An antibody Fv against a Bradyrhizobium antitoxin

The target was an addiction module antitoxin from Bradyrhizobium sp. CCGE-LA001, or possibly one domain of it. Its site was a largely helical surface of aliphatic side chains, tyrosines and arginines, bordered by the N-terminal segment.

Target sequence: MIKIEYEPDELMVRYLEAVIYLRPDSSFADLHAVANNAHEAAGPVVDEDITLEKVVNWATEARRRIAWRNRTR

Starting Fv: VH: QVQLVQSGAEVKKPGASVKVSCKASGYDLTGDIIHWVRQAPGQRLEWMGWIFFGFGVAKYSQKFQGRVTITRDTSASTAYMELSSLRSEDTAVYYCAGTSPGSDSFPILDYWGQGTLVTVSS VL: DIQMTQSPSTLSASVGDRVTITCRASQSINDDLAWYQQKPGKAPKLLIYDADILESGVPSRFSGSGSGTEFTLTISSLQPDDFATYYCQQYYSTPWTFGQGTKVEIK

Here is the predicted structure of the unmutated complex.
């Protein structure tokens, strides 16, 4: 079994990348709700409350990855 | 290399439900997404939805919203697609597909299961 | 929904021929287009993604080009293994949609 262990922040970044790809116009408030729903669905992904500051950091990194992959966009 | 192995062919009557499994042999899919795509005989491929494996959160094509449920079992590295209220036009080969684990190429389907034929006949 | 239209629907060719398949999107999809090869009874196989990037392990005789609404898949010298049906797919907006396919047959 090949296993890739992800830190909780990285797992959230990967998830939000997919969400943002599907809906590029998502606001940070929308993504905050999305992150909270994922947190509830899977059990605590991080040990703490999902703050808007965390969501901004995760979503910013997700958008950077999308932009890097598609530099002509 | 990721191999996606699907459950066997099924024959169903109209109004029934079907649940197809998709096992990722040799890989943990925690950070990855599995898609479901179907193909009716002689027809084009049709995207149905996806699941983010780590959170078990699924998104569906509007066409299938309300009839499809995509789930997973993390300990078995297996995704499931259940389609309810089957009609004859749901007769198709159902595929699971995804990107390489750990890759950030989310929308690109480079690994496919072998397909599961679901036949709906009265 | 974004409609993907391929041409031709069927193409007869001989080993060694240059084959060109076109795919047209009903609106701009930038470069968010993939090409797949499918043989009877088998799952699709990814050939090209982002319009012109060759997937690892795909022979260099395959190439893609285009952006916006018009895209092409080219096989520079058709081989026996290349007789199959080819599909384009957009992943610019949901629902992701596929072309109707182009069947490449032996002449």
């Amino acid at each position: 079994m090949i296993k890739i262990e992800y830190e909780p922040d990285e797992l959230m970044v990967r998830y939000l990348e997919a969400v943002i790809y599907l809906r590029p116009d998502s606001s940070f408030a929308d993504l905050h709700a999305v992150a909270n729903n994922a947190h509830e669905a899977a059990g605590p992904v991080v040990d703490e409350d999902i703050t808007l500051e965390k969501v901004v950091n995760w979503a910013t990194e997700a958008r950077r990855r999308i932009a890097w992959r598609n530099r002509t966009r | 290399q990721v191999q996606l192995v699907q459950s066997g062919a099924e024959v169903k009557k109209p109004g029934a439900s079907v649940k197809v499994s998709c096992k990722a042999s040799g890989y943990d899919l925690t950070g990855d997404i599995i898609h479901w795509v179907r193909q009716a005989p002689g027809q084009r491929l049709e995207w149905m939805g996806w699941i983010f494996f780590g959170f078990g959160v699924a998104k569906y094509s509007q066409k299938f919203q309300g009839r499809v449920t995509i789930t997973r079992d993390t300990s078995a590295s297996t995704a499931y697609m259940e389609l309810s209220s089957l009609r004859s036009e749901d007769t198709a080969v159902y595929y699971c597909a995804g990107t390489s684990p750990g890759s950030d190429s989310f929308p690109i389907l480079d690994y496919w299961g072998q397909g599961t034929l679901v036949t709906v006949s009265s | 929904d974004i409609q993907m239209t391929q041409s031709p629907s069927t193409l007869s060719a001989s080993v060694g021929d240059r084959v060109t398949i076109t795919c047209r999107a009903s609106q701009s999809i930038n470069d968010d287009l993939a090409w797949y090869q499918q043989k009877p009874g088998k799952a699709p196989k990814l050939l090209i993604y982002d319009a012109d990037i060759l997937e690892s392990g795909v022979p260099s005789r395959f190439s893609g080009s285009g952006s916006g609404t018009e895209f092409t898949l080219t096989i520079s010298s058709l081989q026996p293994d290349d007789f199959a049906t080819y599909y384009c797919q957009q992943y610019y907006s949901t629902p992701w949609t596929f072309g109707q396919g182009t069947k490449v047959e032996i002449k």

Residues are numbered sequentially along each chain, not by an antibody scheme; binder residues are marked VH or VL, and unmarked ones belong to the target. Every structure and binding effect described here was computed, not measured.

In the starting model, CDR-H1 ran alongside Ile2 and Lys3, CDR-H2 covered the surface around Leu11 and Tyr15, and CDR-H3 and CDR-L3 met Tyr21 and Leu22. Both CDR-H1 and CDR-H3 reached Arg14. This design served as the initial running best.

Scoring VH Phe52Val suggested much poorer binding to the target. The phenylalanine, in CDR-H2, had lain against Leu11, Arg14 and Tyr15, and without it no reliable complex could be modelled. Valine is hydrophobic but short, and probably could not span that surface.

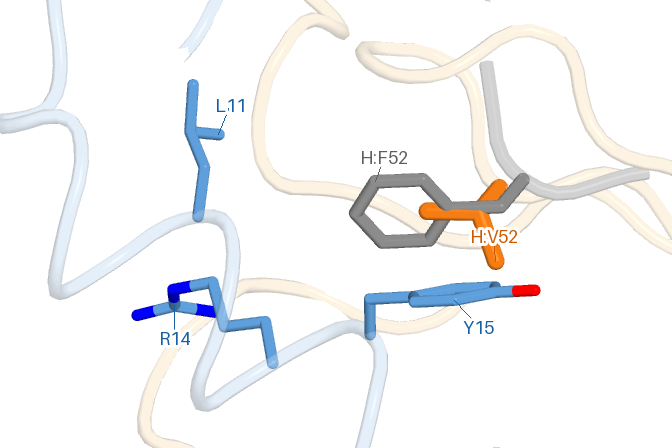
VH Phe52Val beside Leu11, Arg14 and Tyr15, with the old side chain in gray, the new in orange and target residues in blue. The close-ups each come from a single predicted structure, whose polar contacts are dashed; the description keeps to bonds found in a majority of the models.

The predicted affinity of the VH Phe55Met variant came out far behind the running best. This CDR-H2 ring had nestled among Leu11, Met12, Tyr15, Ala38, Ala42 and Val45. The variant's placement was uncertain, suggesting that a flexible chain was a poor substitute for a broad, rigid ring in this hydrophobic patch.

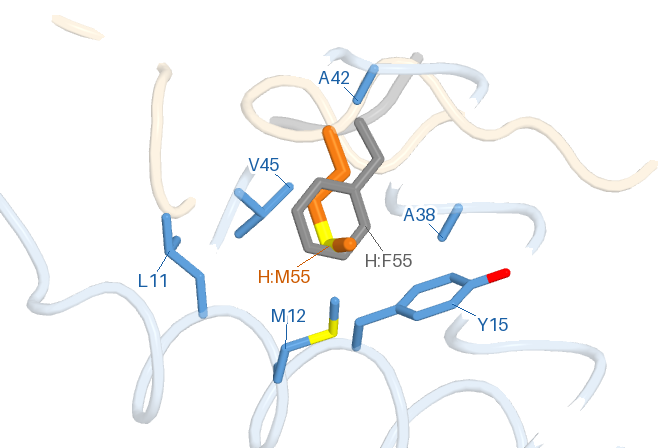
VH Phe55Met with Leu11, Met12, Tyr15, Ala38, Ala42 and Val45.

The VH Gly31Met mutant looked like a large step backward in the predictions. The glycine, in CDR-H1, had hydrogen-bonded to Arg14 through its backbone, and the mutant found no convincing binding mode. A side chain may have crowded the target or disturbed a loop conformation that depended on glycine.

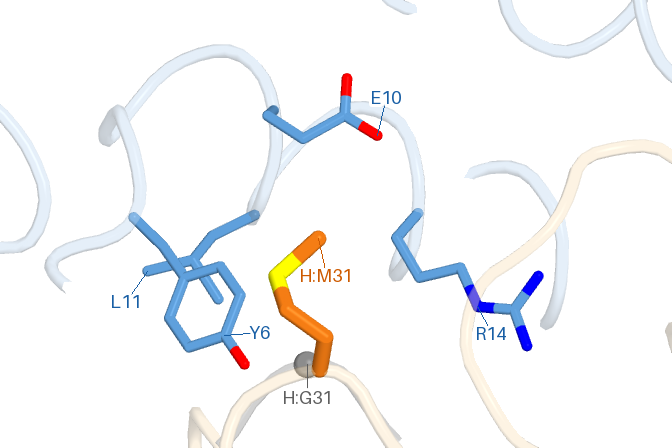
VH Gly31Met near Tyr6, Glu10, Leu11 and Arg14.

The VL Tyr91Trp variant, built from the running best, was predicted to be about as strong a binder. Either ring at this CDR-L3 position rested on Tyr21, so the larger one apparently fitted but added little. Tyrosine was retained.

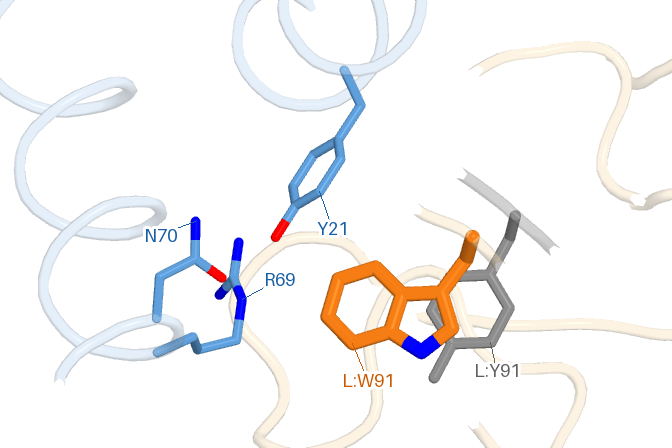
VL Tyr91Trp near Tyr21, Arg69 and Asn70.

With VH Pro107Leu in place, predicted binding fell. The proline, in CDR-H3, had packed against Tyr21, whereas the variant could not be positioned with confidence. Proline both restrains a backbone and sits well on aromatic rings, and leucine may have given up either advantage.

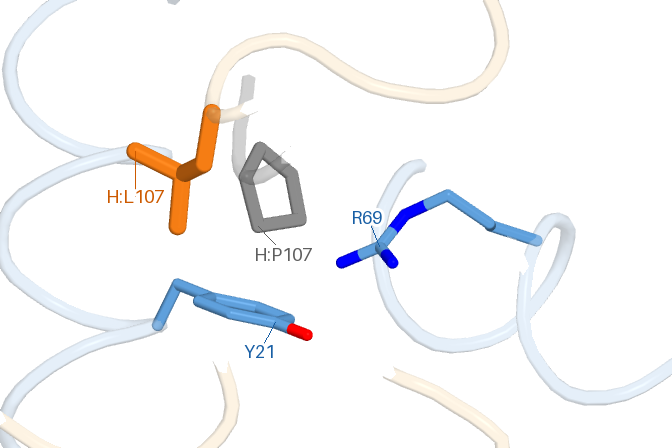
VH Pro107Leu beside Tyr21 and Arg69.

Scoring VH Phe52Ile pointed to much poorer binding. As with valine, no dependable complex emerged to replace the one in which the ring touched Leu11, Arg14 and Tyr15. A somewhat larger branched side chain was evidently no remedy.

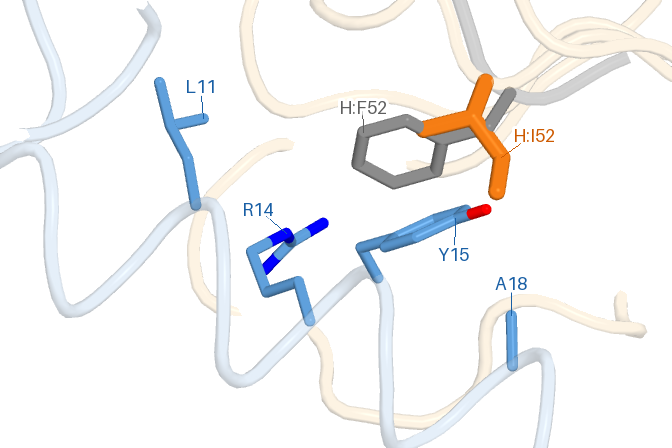
VH Phe52Ile among Leu11, Arg14, Tyr15 and Ala18.

The computed affinity of the VL Thr94Val variant came out roughly even with the running best. These similarly shaped residues both touched Leu22 from CDR-L3, implying that the hydroxyl mattered little. The starting design remained the running best.

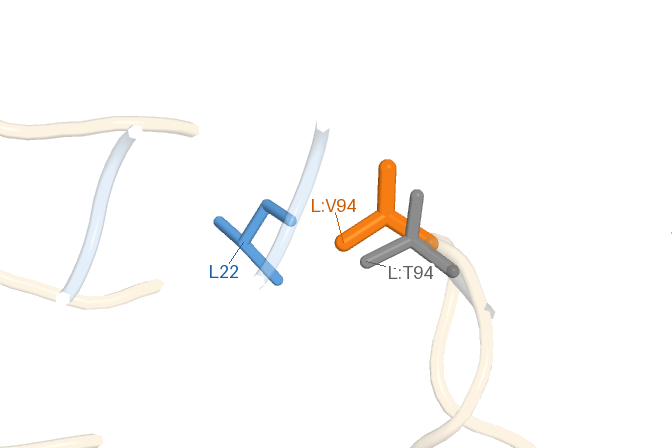
VL Thr94Val next to Leu22.

The VH Val57Leu mutant looked like an improvement in predicted binding. Both valine and leucine contacted Tyr15 and Ala38 from CDR-H2. With no new partner to explain the gain, the longer side chain perhaps filled the same space more snugly. This variant became the running best.

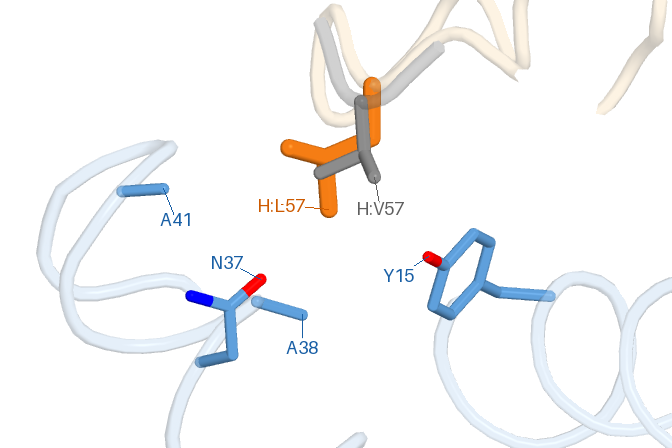
VH Val57Leu near Tyr15, Asn37, Ala38 and Ala41.

A variant combining VH Tyr27Leu and VH Phe52Met was built from the new running best, and was predicted to be by far the weaker binder. In the parent, the CDR-H1 tyrosine only grazed Met1 and Ile2, while the phenylalanine lay on Arg14 and Tyr15. The variant gave no trustworthy complex. Earlier results made the lost phenylalanine the likelier cause, although the mutations were not separated.

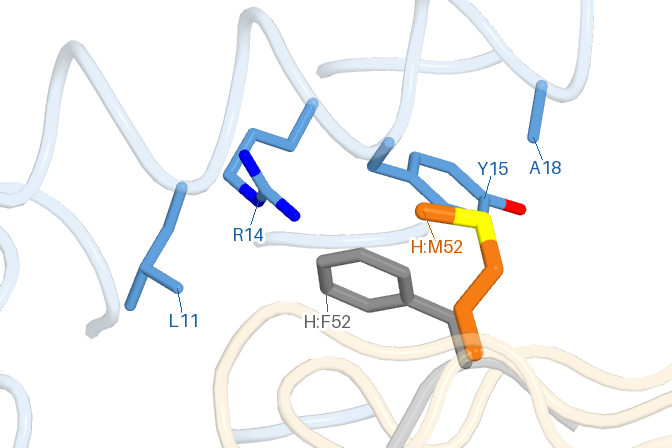
VH Phe52Met near Leu11, Arg14, Tyr15 and Ala18, with the variant laid onto the earlier design's pose.

With VH Trp50Phe in place, modelled binding fell. The CDR-H2 tryptophan had reached Tyr15, Ala18 and Leu22, but phenylalanine kept only Leu22, presumably because its single ring was too small to bridge them. Elsewhere, VL Asp31 lost its packing and salt bridge with Arg73.

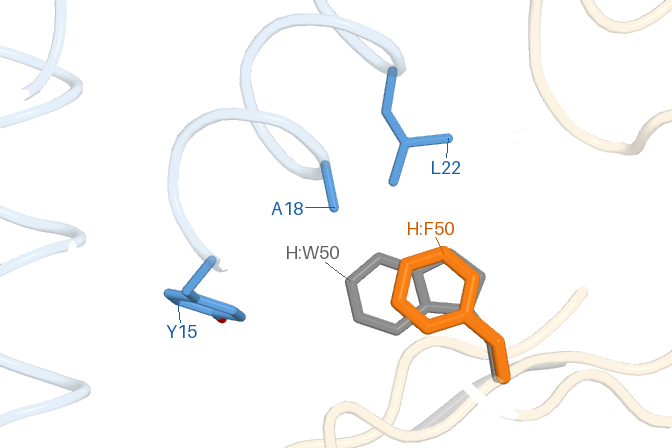
VH Trp50Phe with Tyr15, Ala18 and Leu22.

Scoring VH Gly26Asp together with VH Ile33Trp, both in CDR-H1, suggested better binding. The aspartate preserved glycine's backbone hydrogen bond to Ile2. The isoleucine had scarcely reached Ala18, whereas tryptophan packed against both Ala18 and Arg14, whose long side chain suits a flat ring. That added contact was a plausible explanation, but neither mutation was tested alone. Both passed into the running best.

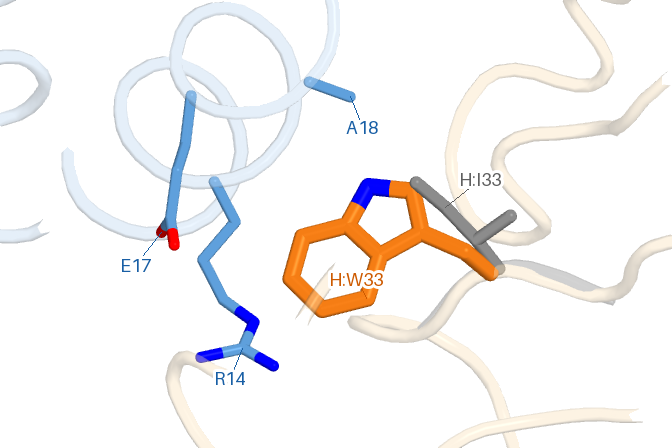
VH Ile33Trp beside Arg14, Glu17 and Ala18.

The predicted affinity of the VH Pro107Glu variant came out behind the running best. Glutamate traded the packing on Tyr21 for a salt bridge to Arg69; VH Ser105 also gained a hydrogen bond to Arg69, and VL Asp50 a salt bridge to Arg73. Such polar contacts must compete with water, and apparently did not repay the loss of proline's shape or rigidity, which leucine had also lacked.

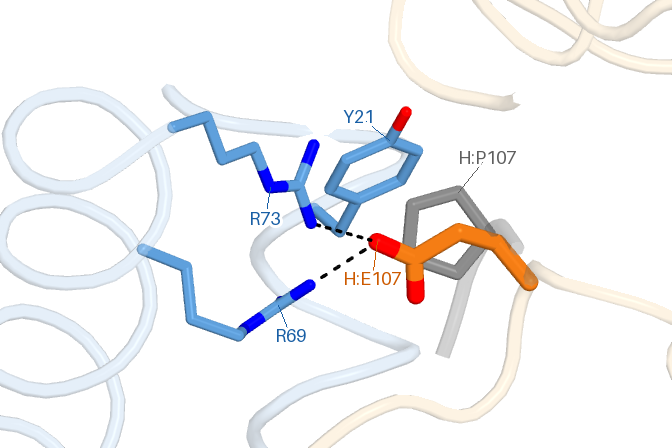
VH Pro107Glu near Tyr21, Arg69 and Arg73.

The mutant carrying VH Phe106Thr and VL Ile53Asp looked like a large step backward in computed binding. The CDR-H3 phenylalanine had covered Ala18, Tyr21 and Leu22, while threonine merely brushed Tyr21 and Arg69. In CDR-L2, aspartate lay against Arg73 as isoleucine had, without forming a salt bridge. The bridge from VH Asp32 to Arg14 also disappeared. The missing ring seemed the likelier cause, though this pair could not establish it.

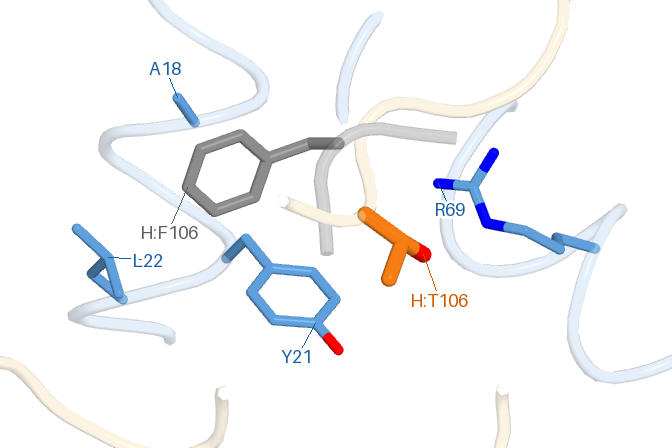
VH Phe106Thr with Ala18, Tyr21, Leu22 and Arg69.

The VL Tyr91Met variant, made from the running best, was predicted to be neither clearly stronger nor weaker. By this stage the position engaged Tyr21 through a backbone hydrogen bond, which methionine preserved. Together with the tryptophan result, this suggested a tolerant position. Tyrosine again stayed.

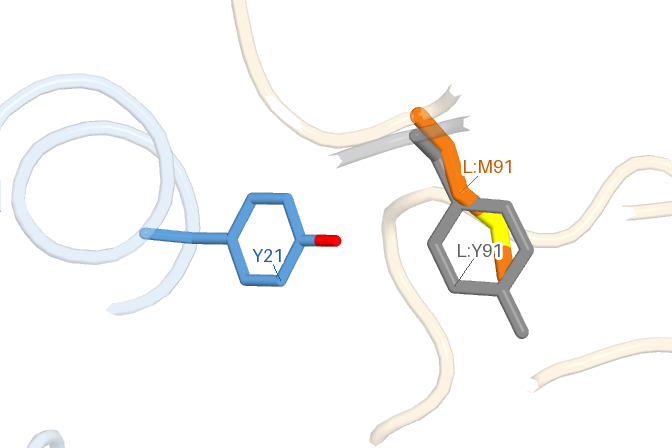
VL Tyr91Met next to Tyr21.

With VH Phe106Gly in place, predicted binding fell sharply. The packing on Ala18, Tyr21 and Leu22 gave way to faint contact with Tyr21 and Arg69, much as with threonine. Glycine may also have loosened the loop, but the defect common to both variants was the absent ring.

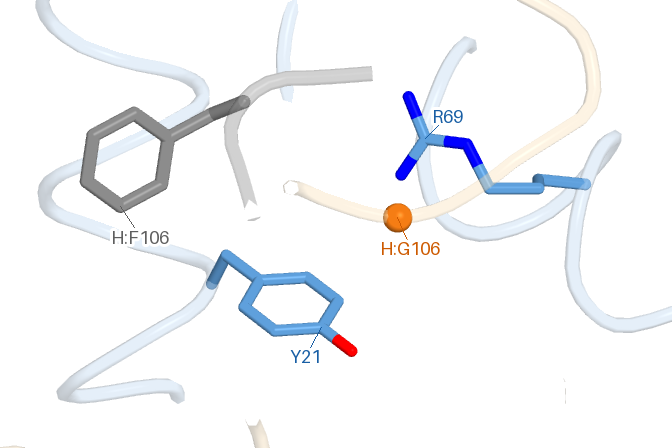
VH Phe106Gly near Tyr21 and Arg69, with the old binder laid onto the new pose.

Scoring VH Trp50Leu suggested poorer binding. Tryptophan had been resting on Ala18 and Leu22, and leucine made no persistent contact with the target. VH Lys59 moved against Leu22 without making up the loss. As with phenylalanine, a smaller hydrophobic residue seemed to lack the reach.

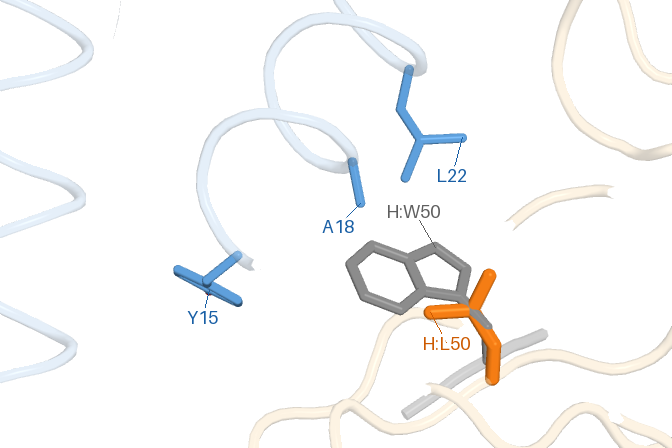
VH Trp50Leu near Tyr15, Ala18 and Leu22.

The computed affinity of the VH Gly54Arg variant came out about even with the running best. This CDR-H2 glycine had made no lasting contact, whereas arginine packed on Leu11 and hydrogen-bonded to the Ala42 backbone. VH Trp33 gained a hydrogen bond to the Arg14 backbone and VL Asp50 a salt bridge to Arg73, but VH Thr30 lost Leu11. That loss and the cost of ordering a long side chain may have offset the gains. Glycine was kept.

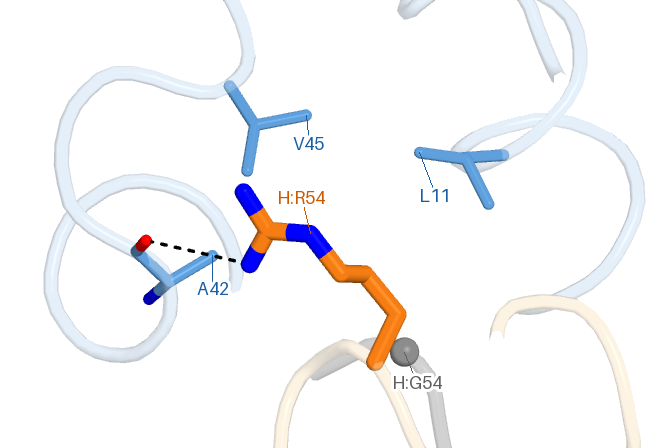
VH Gly54Arg with Leu11, Ala42 and Val45.

The VH Thr30Ile mutant looked like an improvement in the predictions. Threonine had touched Leu11 from CDR-H1, while isoleucine packed on Tyr6, whose ring probably suited a larger, wholly nonpolar partner. The hydrogen bond from VH Trp33 to the Arg14 backbone appeared here too, though it had brought no net gain in the preceding variant. This mutation was carried forward.

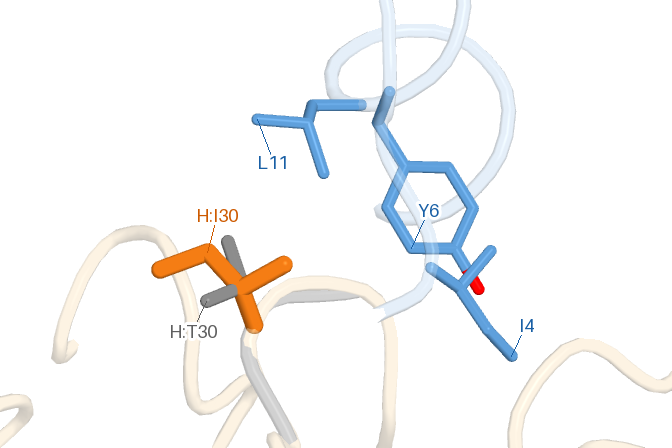
VH Thr30Ile near Ile4, Tyr6 and Leu11.

The best design overall therefore carried VH Gly26Asp, Thr30Ile, Ile33Trp and Val57Leu, with VL unchanged. It was predicted to bind far better than the starting Fv, and its interface was modelled with confidence.

Final Fv: VH: QVQLVQSGAEVKKPGASVKVSCKASDYDLIGDWIHWVRQAPGQRLEWMGWIFFGFGLAKYSQKFQGRVTITRDTSASTAYMELSSLRSEDTAVYYCAGTSPGSDSFPILDYWGQGTLVTVSS VL: DIQMTQSPSTLSASVGDRVTITCRASQSINDDLAWYQQKPGKAPKLLIYDADILESGVPSRFSGSGSGTEFTLTISSLQPDDFATYYCQQYYSTPWTFGQGTKVEIK

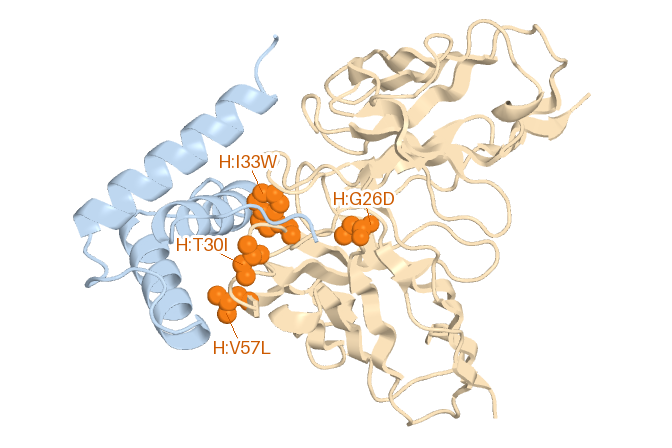
The final complex, with the target in pale blue, the binder in pale orange and side chains that differ from the start as orange spheres.

The predictions favored large aromatic residues over the target's hydrophobic face: VH Phe52 and Phe55 around Leu11 and Tyr15, and VH Trp50 and Phe106 over Ala18 and Leu22, with VH Pro107 against Tyr21. Around that core they preferred modestly larger aliphatic residues, VH Leu57 on Tyr15 and Ala38 and VH Ile30 on Tyr6. VH Trp33 on Arg14, Glu17 and Ala18 was also favored, though only as a pair with VH Asp26.

Polar contacts framed this packing in the final model. VH Asp26 and Asp28 made backbone hydrogen bonds with Ile2. Arg14 was held by the backbones of VH Gly31, Gly102 and Ser103 and by salt bridges from VH Asp32 and Asp104, the latter also pairing with Arg65 despite lying near Glu17. VL Asp50 paired with Arg69. VL positions 91 and 94 tolerated the substitutions tried, without predicted benefit.

The predictions argued against shrinking the core rings or replacing them with aliphatic chains, adding bulk at VH Gly31, and giving up VH Pro107, even for a salt bridge. They favored keeping the aromatic core intact and improving the nonpolar fit at its edges.